User: A tyrosine in the helix near the end of proteasome assembly chaperone 3 offers an antibody both an aromatic ring and a hydroxyl group. How does this Fv meet it and the surrounding surface?

The target sequence: MMEVQSTYPITKKGAVLLDGKHVDVALTTFEDRFLLVITQYQKFGTLVHVTRDNLPLDKREEIYSTRVLLGNDEPVTHVFARNIAKHVLKTHSKPLLLSIALEDYTPQVMKGIEKVIQDYLI

The starting Fv: VH: QVQLVQSGSEVKKPGASVKVSCKASGYTFTQYNISWVRQAPGQGLEWMGWINPNNGNTKYGNNLQGRVTVTTDTSTATAYMEVRSLTSDDTAVYYCARWLGPLIFNEDDVWGQGTLVTVSS VL: DVVMTQSPLSLPVTLGQPASISCRSSQSLSYSGVGSFLNWFQQRPGQSPRRLIYKESERDSGVPDRFSGSGSGTTFTLKISRVEAEDVGIYYCMQSLQEPLTFGQGTKVEIK

Backbone model:
């Protein structure tokens, strides 16, 4: 194996045009956690803490616990946070700190952001 | 230090295939996408596609659809690009590059040295 | 596909003088508030390409400040304030708004 140790933190940034609106996305990987910022307003918005639950039972799907630390606590926020966690925490047990500032949580916007994260950031 | 080292030049007949390797060192291979770009003699740059080594996701350019396959071997930190059904129009220098894809990203790009593929009868 | 058109395709320059390369896109590349999905690459003779500018005007690490990018939605400019011998090569614009990523035809910069 020709692997070289990385020095944390590592930040990857991008921007995407979704439904005619620019969305900034930044993923910072720390030794012990992830920080993911998704914003249309250059603001941090709603802050969500996400952890992957260690469920030893025979369930095939992973369970993600979400807690809004700051901002509006709406059902769609938790759904989006869990969907993001499926990609970011797939092979890691590190917690995810997620900052979301979006005008709208349409399925198209959420899926577009998930694709950007999956294709370019992880 | 970060480096991409490509396999050597190749001479192929029309109808054959070519597979170019791109060995990465100096960073965690699975953390960054590998892109492929080619340049025909005296011509400009043409984007061919990319692969995310972490999950195997790929995207390809329209002009080469169906003939190009990109892959990785994470155990050797190596990316591969294969072009099938070669024609003389495929004669080019093929580059691998480490950058994050189509979006505005502030990561430094790193390029391989290029691999000349010549397709002639 | 987004078509990128460069001008001029050949640019003879005098050492120490400014140089300017234009690039036009077939659709807006605007990035609200900060620039556009537009990149500039340099390819010195016999070398691999190297990105100089991303996000229309942001210089990559290690790129001299004599290089600057500017523009709006569909029209972009790369400027070299004082051309040096090492600046000889081909310069490409590239849009990163959408896949497939597309390059301009290139502008060959050479010393008179």
């Amino acid at each position: 194996m020709m692997e070289v140790q990385s020095t944390y933190p590592i930040t990857k940034k991008g921007a995407v045009l979704l439904d005619g609106k620019h969305v900034d996305v930044a993923l910072t990987t720390f030794e012990d956690r992830f920080l993911l910022v998704i914003t249309q307003y250059q603001k941090f918005g709603t802050l969500v803490h996400v952890t992957r639950d260690n469920l030893p039972l025979d369930k095939r799907e992973e369970i993600y616990s979400t807690r809004v630390l700051l901002g509006n606590d709406e059902p769609v926020t938790h759904v989006f946070a869990r969907n993001i966690a499926k990609h970011v925490l797939k092979t890691h047990s590190k917690p995810l700190l997620l900052s979301i500032a979006l005008e709208d949580y349409t399925p198209q916007v959420m899926k577009g952001i998930e694709k950007v994260i999956q294709d370019y950031l992880i | 230090q970060v480096q991409l080292v490509q396999s050597g030049s190749e001479v192929k007949k029309p109808g054959a295939s070519v597979k170019v390797s791109c060995k990465a060192s100096g960073y965690t291979f699975t953390q960054y996408n590998i892109s492929w770009v080619r340049q025909a003699p005296g011509q400009g740059l043409e984007w061919m596609g990319w692969i995310n080594p972490n999950n195997g996701n790929t995207k390809y350019g329209n002009n080469l659809q169906g003939r190009v396959t990109v892959t990785t071997d994470t155990s050797t930190a190596t990316a591969y690009m294969e072009v099938r059904s070669l024609t003389s129009d495929d004669t080019a220098v093929y580059y691998c590059a480490r950058w994050l894809g189509p979006l505005i990203f502030n990561e430094d790009d790193v390029w391989g040295q290029g691999t000349l593929v010549t397709v002639s009868s | 596909d987004v078509v990128m058109t460069q001008s001029p395709l050949s640019l003879p320059v005098t050492l120490g003088q400014p140089a300017s390369i234009s690039c036009r896109s077939s659709q807006s590349l605007s990035y609200s508030g900060v620039g556009s999905f537009l990149n500039w690459f340099q390819q010195r003779p016999g070398q691999s390409p190297r990105r100089l500018i991303y996000k229309e005007s942001e210089r990559d690490s290690g790129v001299p400040d004599r290089f600057s990018g500017s523009g709006s939605g569909t029209t972009f400019t790369l400027k070299i304030s004082r051309v040096e011998a090492e600046d000889v090569g081909i310069y490409y614009c590239m849009q990163s708004l959408q896949e497939p990523l597309t390059f301009g035809q290139g502008t060959k910069v050479e010393i008179k």

Expert: That tyrosine, Tyr120, lies against heavy Trp50 and heavy Pro102 and hydrogen-bonds to light Glu99. Heavy CDR-H2 meets the target's Gln118, Asp119 and Ile122, while CDR-H3 follows the strand from Lys12 to Val16. All structures and outcomes here are computed predictions, with no binding measurements behind them. Numbering is sequential along each chain; binder residues are marked heavy or light, and the rest are the target's.

User: What does a step with heavy Trp50Phe and heavy Pro102Glu do?

Expert: It scores far below the starting design. Heavy Trp50 covers Asp119 and Tyr120, with heavy Pro102 also against Tyr120, but the variant cannot be placed reliably. A smaller ring and a new charge may both disturb the tyrosine's surroundings.

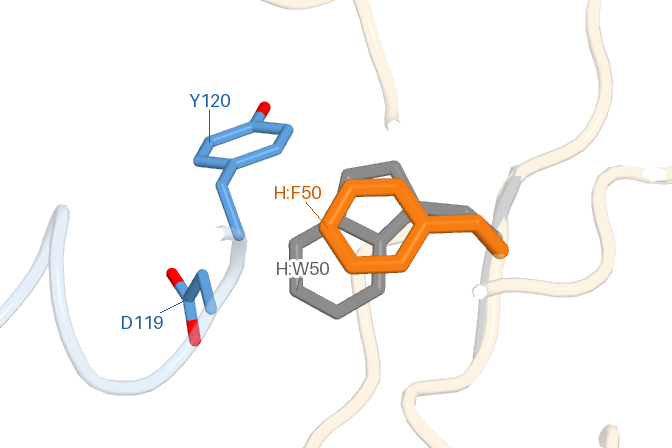
Heavy Trp50Phe by Asp119 and Tyr120, with the old side chain gray, the new one orange and target residues blue. Throughout, dashed lines are the polar contacts of just the one model drawn; only those that persist from model to model count as bonds in the text.

User: And heavy Asn54Lys with light Leu97Ser?

Expert: This is a much poorer predicted binder, with no dependable pose. Originally heavy Asn54 rests on Ile122 and light Leu97 on Leu17. Lysine brings charge to one hydrophobic partner, and serine may be too short for the other.

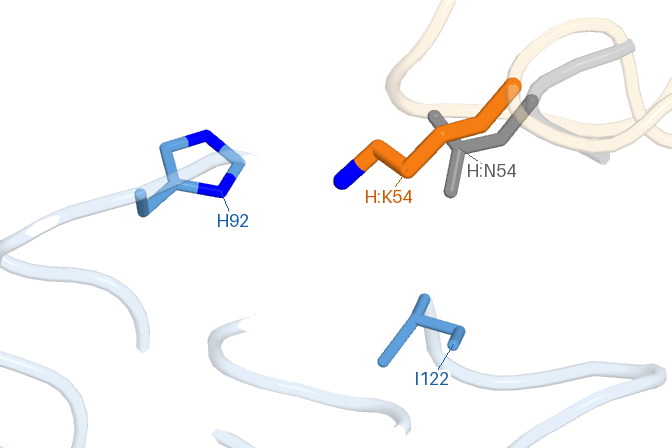
Heavy Asn54Lys near His92 and Ile122.

User: How about heavy Gly26Pro and light Phe37Met?

Expert: The modelled interface deteriorates. Heavy Gly26 only grazes Val4, and proline makes no lasting contact. Methionine gives up light Phe37's contact with Ala15, and heavy Leu103 leaves Val16. A flat ring may support this strand better than a flexible chain.

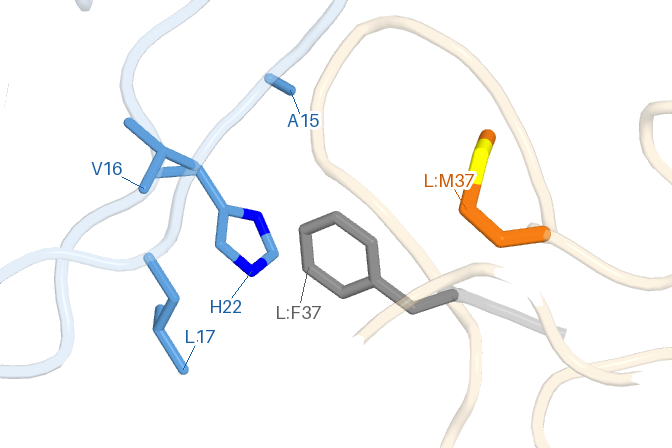
Light Phe37Met beside Ala15, Val16, Leu17 and His22.

User: What comes of heavy Gln31Ile with heavy Leu103Lys?

Expert: The pair is predicted to be beneficial and becomes the best design so far. Heavy Ile31 keeps glutamine's backbone hydrogen bond to Lys12 and adds packing against Ile10 and Lys12, plausibly suiting their hydrocarbon portions. Where heavy Leu103 lies against Ala15 and Val16, lysine retains Val16 and forms a backbone-to-backbone bond with Ala15. Heavy Thr28 also gains bonding to Ser6. Neither mutation can be credited alone.

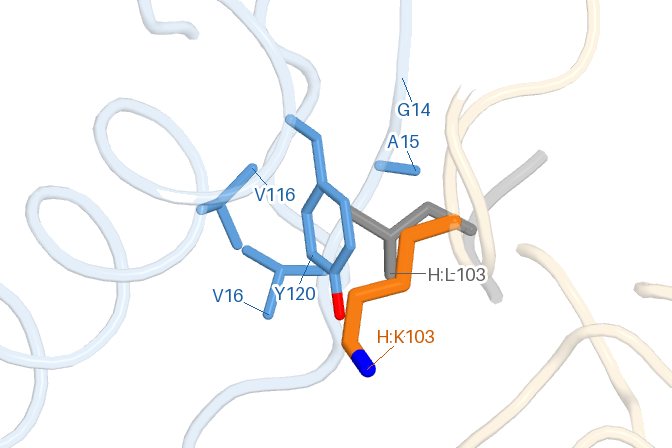
Heavy Leu103Lys among Ala15, Val16, Val116 and Tyr120.

User: On that background, what about heavy Lys103Ile and light Ser96Thr?

Expert: This scores above the best design so far, and both mutations carry forward. Heavy Ile103 preserves the Ala15 bond and Val16 contact while adding packing with Ala15, Val116 and Tyr120. Its branched side chain seems to fit the hydrophobic patch between strand and helix. Light Phe37 also gains His22. Light position 96 has no consistent target contact either way, though an indirect contribution is possible.

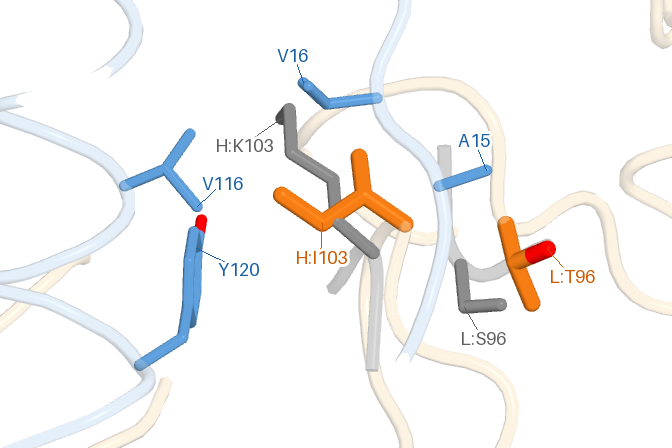
Heavy Lys103Ile and light Ser96Thr, with Ala15, Val16, Val116 and Tyr120.

User: Suppose the step is heavy Ile103Leu with light Leu97Tyr?

Expert: That is expected to reduce affinity. Heavy Leu103 touches Gly14, Ala15 and Tyr120 but loses Val16, Val116 and the Ala15 bond, and heavy Phe105 loses its backbone bond to Lys13. Light Tyr97 merely brushes Leu17 and His22, where leucine sits firmly on Leu17. Shape may matter as much as hydrophobicity at both positions.

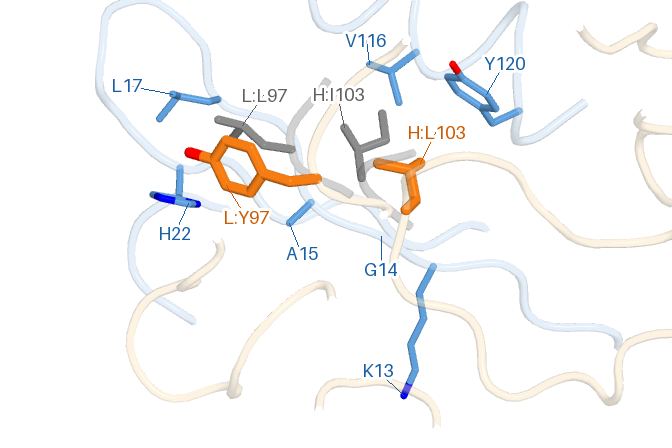
Heavy Ile103Leu and light Leu97Tyr, with Ala15, Leu17, His22, Val116 and Tyr120.

User: What happens with light Ser32Thr and light Leu97Phe?

Expert: They give a poorer predicted binder. Light Ser32 nestles against His22 and hydrogen-bonds to it, whereas threonine disengages, perhaps because of its extra methyl group. Light Phe97 loses Leu17, so another ring fails to reproduce leucine's contact. The backbone bond between heavy Ile103 and Ala15 also disappears.

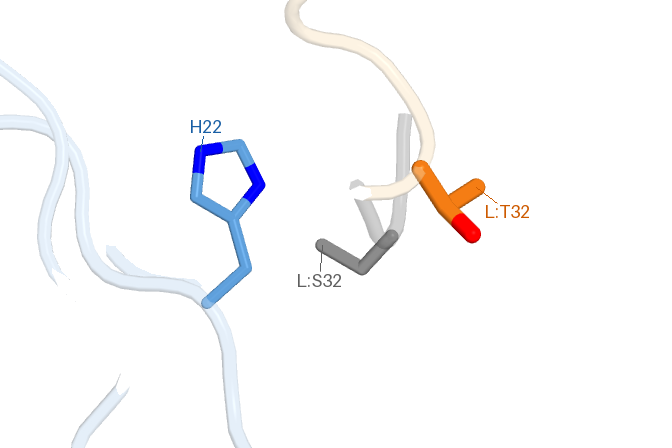
Light Ser32Thr next to His22.

User: And heavy Tyr27Val together with heavy Asn55Arg?

Expert: The combination is predicted to be neutral and is not kept. Heavy Val27 loses tyrosine's backbone bond with Val4. Heavy Arg55 retains asparagine's bond to the Gln118 backbone, adds bonding to that residue, and lies along Gln118 and Ile122. The pose shifts, with CDR-L1 gaining contacts at Leu17 and Tyr41 while heavy Ile103 leaves Val116. Gains and losses may cancel.

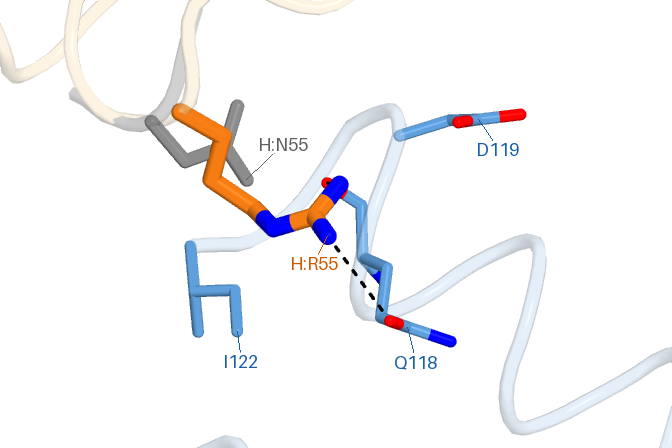
Heavy Asn55Arg by Gln118, Asp119 and Ile122.

User: How do heavy Pro102Val and light Tyr31Asp fare?

Expert: The modelled interface improves, making this the best design so far. Heavy Val102 stays against Tyr120 and adds a backbone hydrogen bond to it, perhaps helped by removing proline's ring. Heavy Trp50 now bonds to Tyr120 too.

Light Tyr31 contacts Ala15, His22 and Asp24, bonding to the last. The shorter aspartate instead sits against Gly20, Lys21, His22 and Tyr41, hydrogen-bonding to Tyr41 and the His22 backbone, as suits a good acceptor. Meanwhile the Ala15 backbone bond passes from heavy Ile103 to heavy Ile104. The gain belongs to the pair.

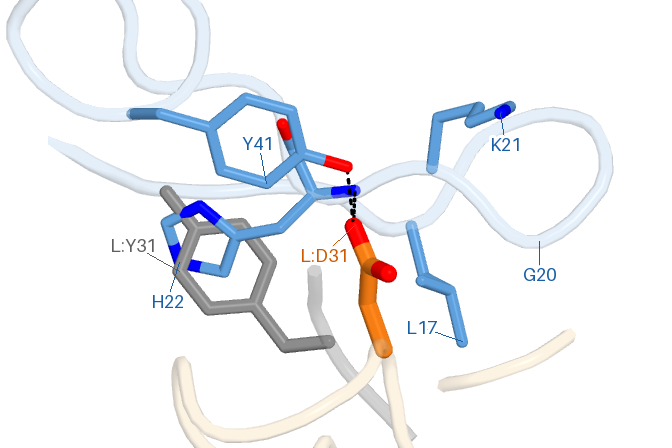
Light Tyr31Asp near Gly20, Lys21, His22 and Tyr41, with the old binder laid onto the new pose.

User: From there, what do heavy Phe105Leu and light Phe37Arg do?

Expert: They are predicted to be strongly deleterious. Heavy Leu105 keeps Lys12 but loses phenylalanine's contact with Leu121. Light Phe37 spans Ala15, Val16, Leu17 and His22; arginine retains only Val16 and bonds to the Ala15 backbone. CDR-H3 loses its backbone bonds to Lys13 and Ala15. A charged group may be a poor substitute for a ring on this largely nonpolar surface.

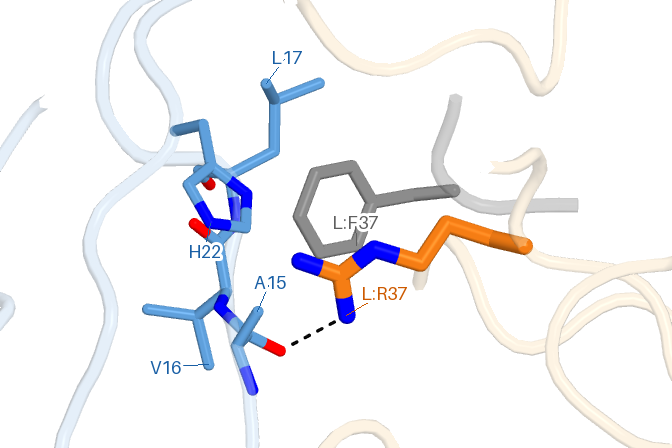
Light Phe37Arg against Ala15, Val16, Leu17 and His22.

User: What about heavy Asn33Pro with heavy Asn106Ser?

Expert: The variant scores below the best design so far. Heavy Asn33 hydrogen-bonds to the Asp119 backbone, which proline's side chain cannot do, and heavy Trp50 and heavy Val102 lose their bonds to Tyr120. Heavy Ser106 preserves the backbone pairing with Lys13, so proline is the likelier cause.

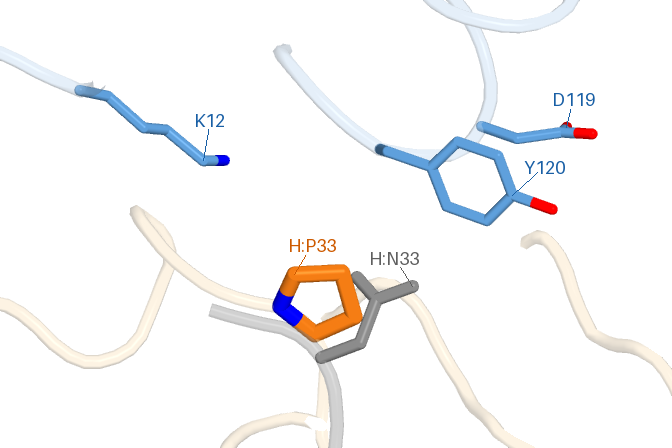
Heavy Asn33Pro near Lys12, Asp119 and Tyr120.

User: And heavy Tyr32Glu plus heavy Asn54Trp?

Expert: The modelled interface deteriorates sharply. Heavy Tyr32 lies against Lys12, while glutamate hardly reaches it despite the opposite charge. Heavy Trp54 keeps Ile122 and adds His92, but heavy Asn106 loses its backbone bond to Lys13. Losing the ring or adding bulk could be responsible, though these contacts do not fully explain so large a drop.

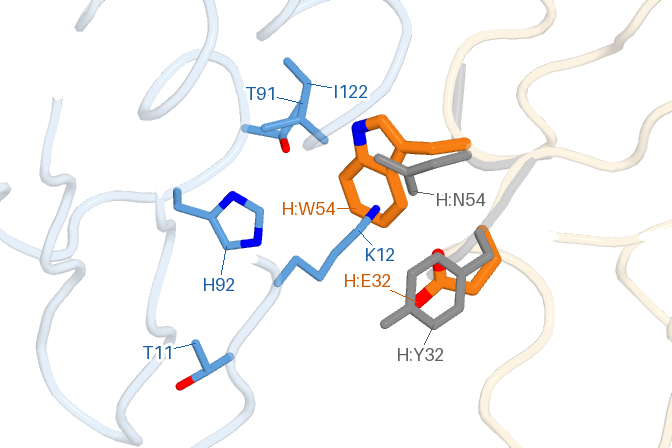
Heavy Asn54Trp and heavy Tyr32Glu, with Lys12, His92 and Ile122.

User: What is the effect of heavy Phe105Val and light Leu97Arg?

Expert: It scores about level with the best design so far, which stays. Heavy Val105 gives up Lys12 and Leu121 and only skims Lys13 and Gly14. Light Arg97 keeps the Leu17 contact, presumably through its hydrocarbon stem. New CDR-H2 bonds to the Gln118 and Ile122 backbones may offset losses along the strand. The ring of heavy Phe105 thus looks dispensable here, which casts more suspicion on light Phe37Arg in the earlier step.

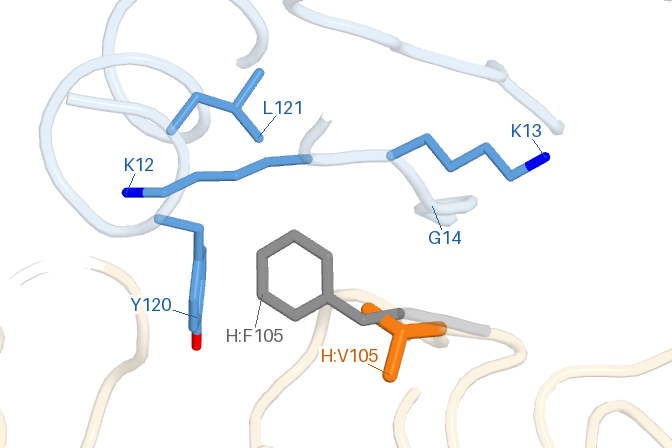
Heavy Phe105Val by Lys12, Lys13, Gly14 and Leu121.

User: How does heavy Trp50Met do alongside light Glu99Phe?

Expert: The pair is expected to reduce affinity greatly, and no trustworthy pose emerges. Heavy Trp50 covers Asp119 and Tyr120, and both it and light Glu99 hydrogen-bond to Tyr120. Neither replacement offers a comparable polar group, so the tyrosine probably loses these partners together.

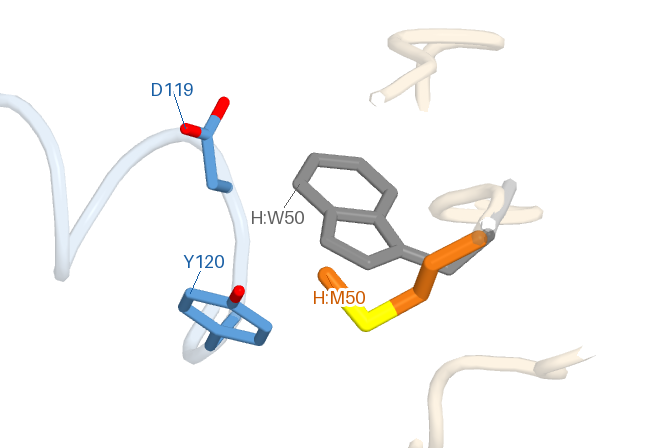
Heavy Trp50Met by Asp119 and Tyr120, with the variant laid onto the earlier design's pose.

User: And heavy Ile103Val with light Leu29Arg?

Expert: These are predicted to be deleterious. Heavy Val103 keeps Val116 and Tyr120, trading Gly14 for Val16. Light Leu29 just grazes Leu17, and arginine makes no stable contact. Light Asp31, however, loses its bonds to His22 and Tyr41, suggesting that the nearby arginine unsettles CDR-L1, although the smaller valine may contribute.

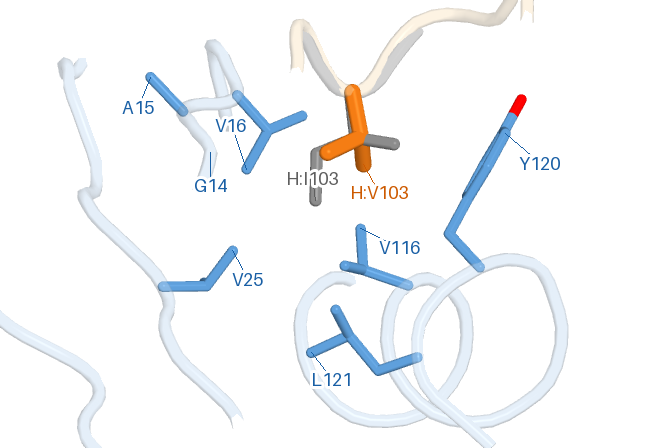
Heavy Ile103Val among Gly14, Val16, Val116 and Tyr120.

User: What follows from heavy Thr28Ile and heavy Asn33Tyr?

Expert: The result is a far poorer predicted binder whose placement is uncertain. Heavy Thr28 touches Val4 and Ser6 only lightly, whereas heavy Asn33 bonds to the Asp119 backbone. A bulky tyrosine there may break that bond and crowd the helix.

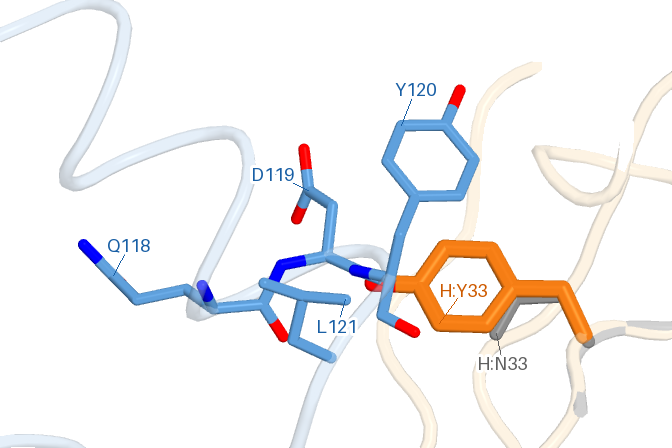
Heavy Asn33Tyr near Asp119 and Tyr120, with the variant laid onto the earlier design's pose.

User: Which design is best overall?

Expert: The one combining heavy Gln31Ile, heavy Pro102Val, heavy Leu103Ile, light Tyr31Asp and light Ser96Thr. It scores far above the start, and its interface is predicted with confidence.

Its sequence: VH: QVQLVQSGSEVKKPGASVKVSCKASGYTFTIYNISWVRQAPGQGLEWMGWINPNNGNTKYGNNLQGRVTVTTDTSTATAYMEVRSLTSDDTAVYYCARWLGVIIFNEDDVWGQGTLVTVSS VL: DVVMTQSPLSLPVTLGQPASISCRSSQSLSDSGVGSFLNWFQQRPGQSPRRLIYKESERDSGVPDRFSGSGSGTTFTLKISRVEAEDVGIYYCMQTLQEPLTFGQGTKVEIK

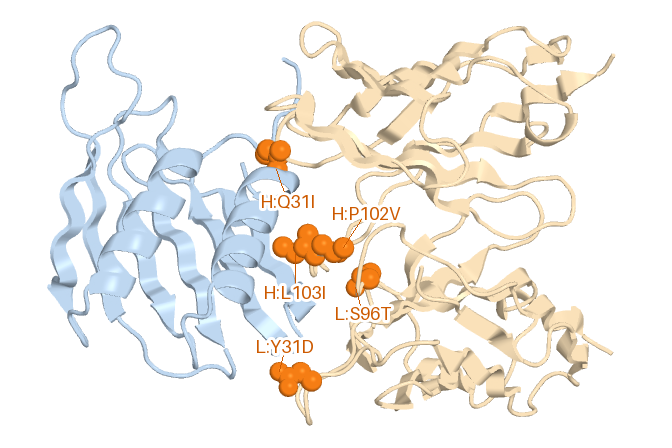
The final complex, with the target pale blue, the binder pale orange and side chains that differ from the start as orange spheres.

User: So what does this target want from a binder?

Expert: The predictions favor enclosing Tyr120 with both packing and hydrogen bonds, from heavy Trp50, heavy Val102 and light Glu99, with heavy Ile103 bridging strand and helix. Compact asparagines at heavy 33, 52, 55 and 57 bond to the target's end, though heavy 55 appears to tolerate arginine. Along the strand, they favor CDR-H3 backbone pairing, hydrophobic heavy Ile31 on Ile10 and Lys12, and the ring of heavy Tyr32 on Lys12. The light chain supplies an aromatic at 37, a nonaromatic side chain long enough to reach Leu17 at 97, and a short acceptor at 31 for His22 and Tyr41.

Since mutations come in pairs, individual preferences remain inferences. The predictions disfavor replacing heavy Trp50 or light Phe37, proline or bulk at heavy 33, large residues at heavy 54, rings or serine at light 97, and changes that pull light Asp31 away from His22 and Tyr41.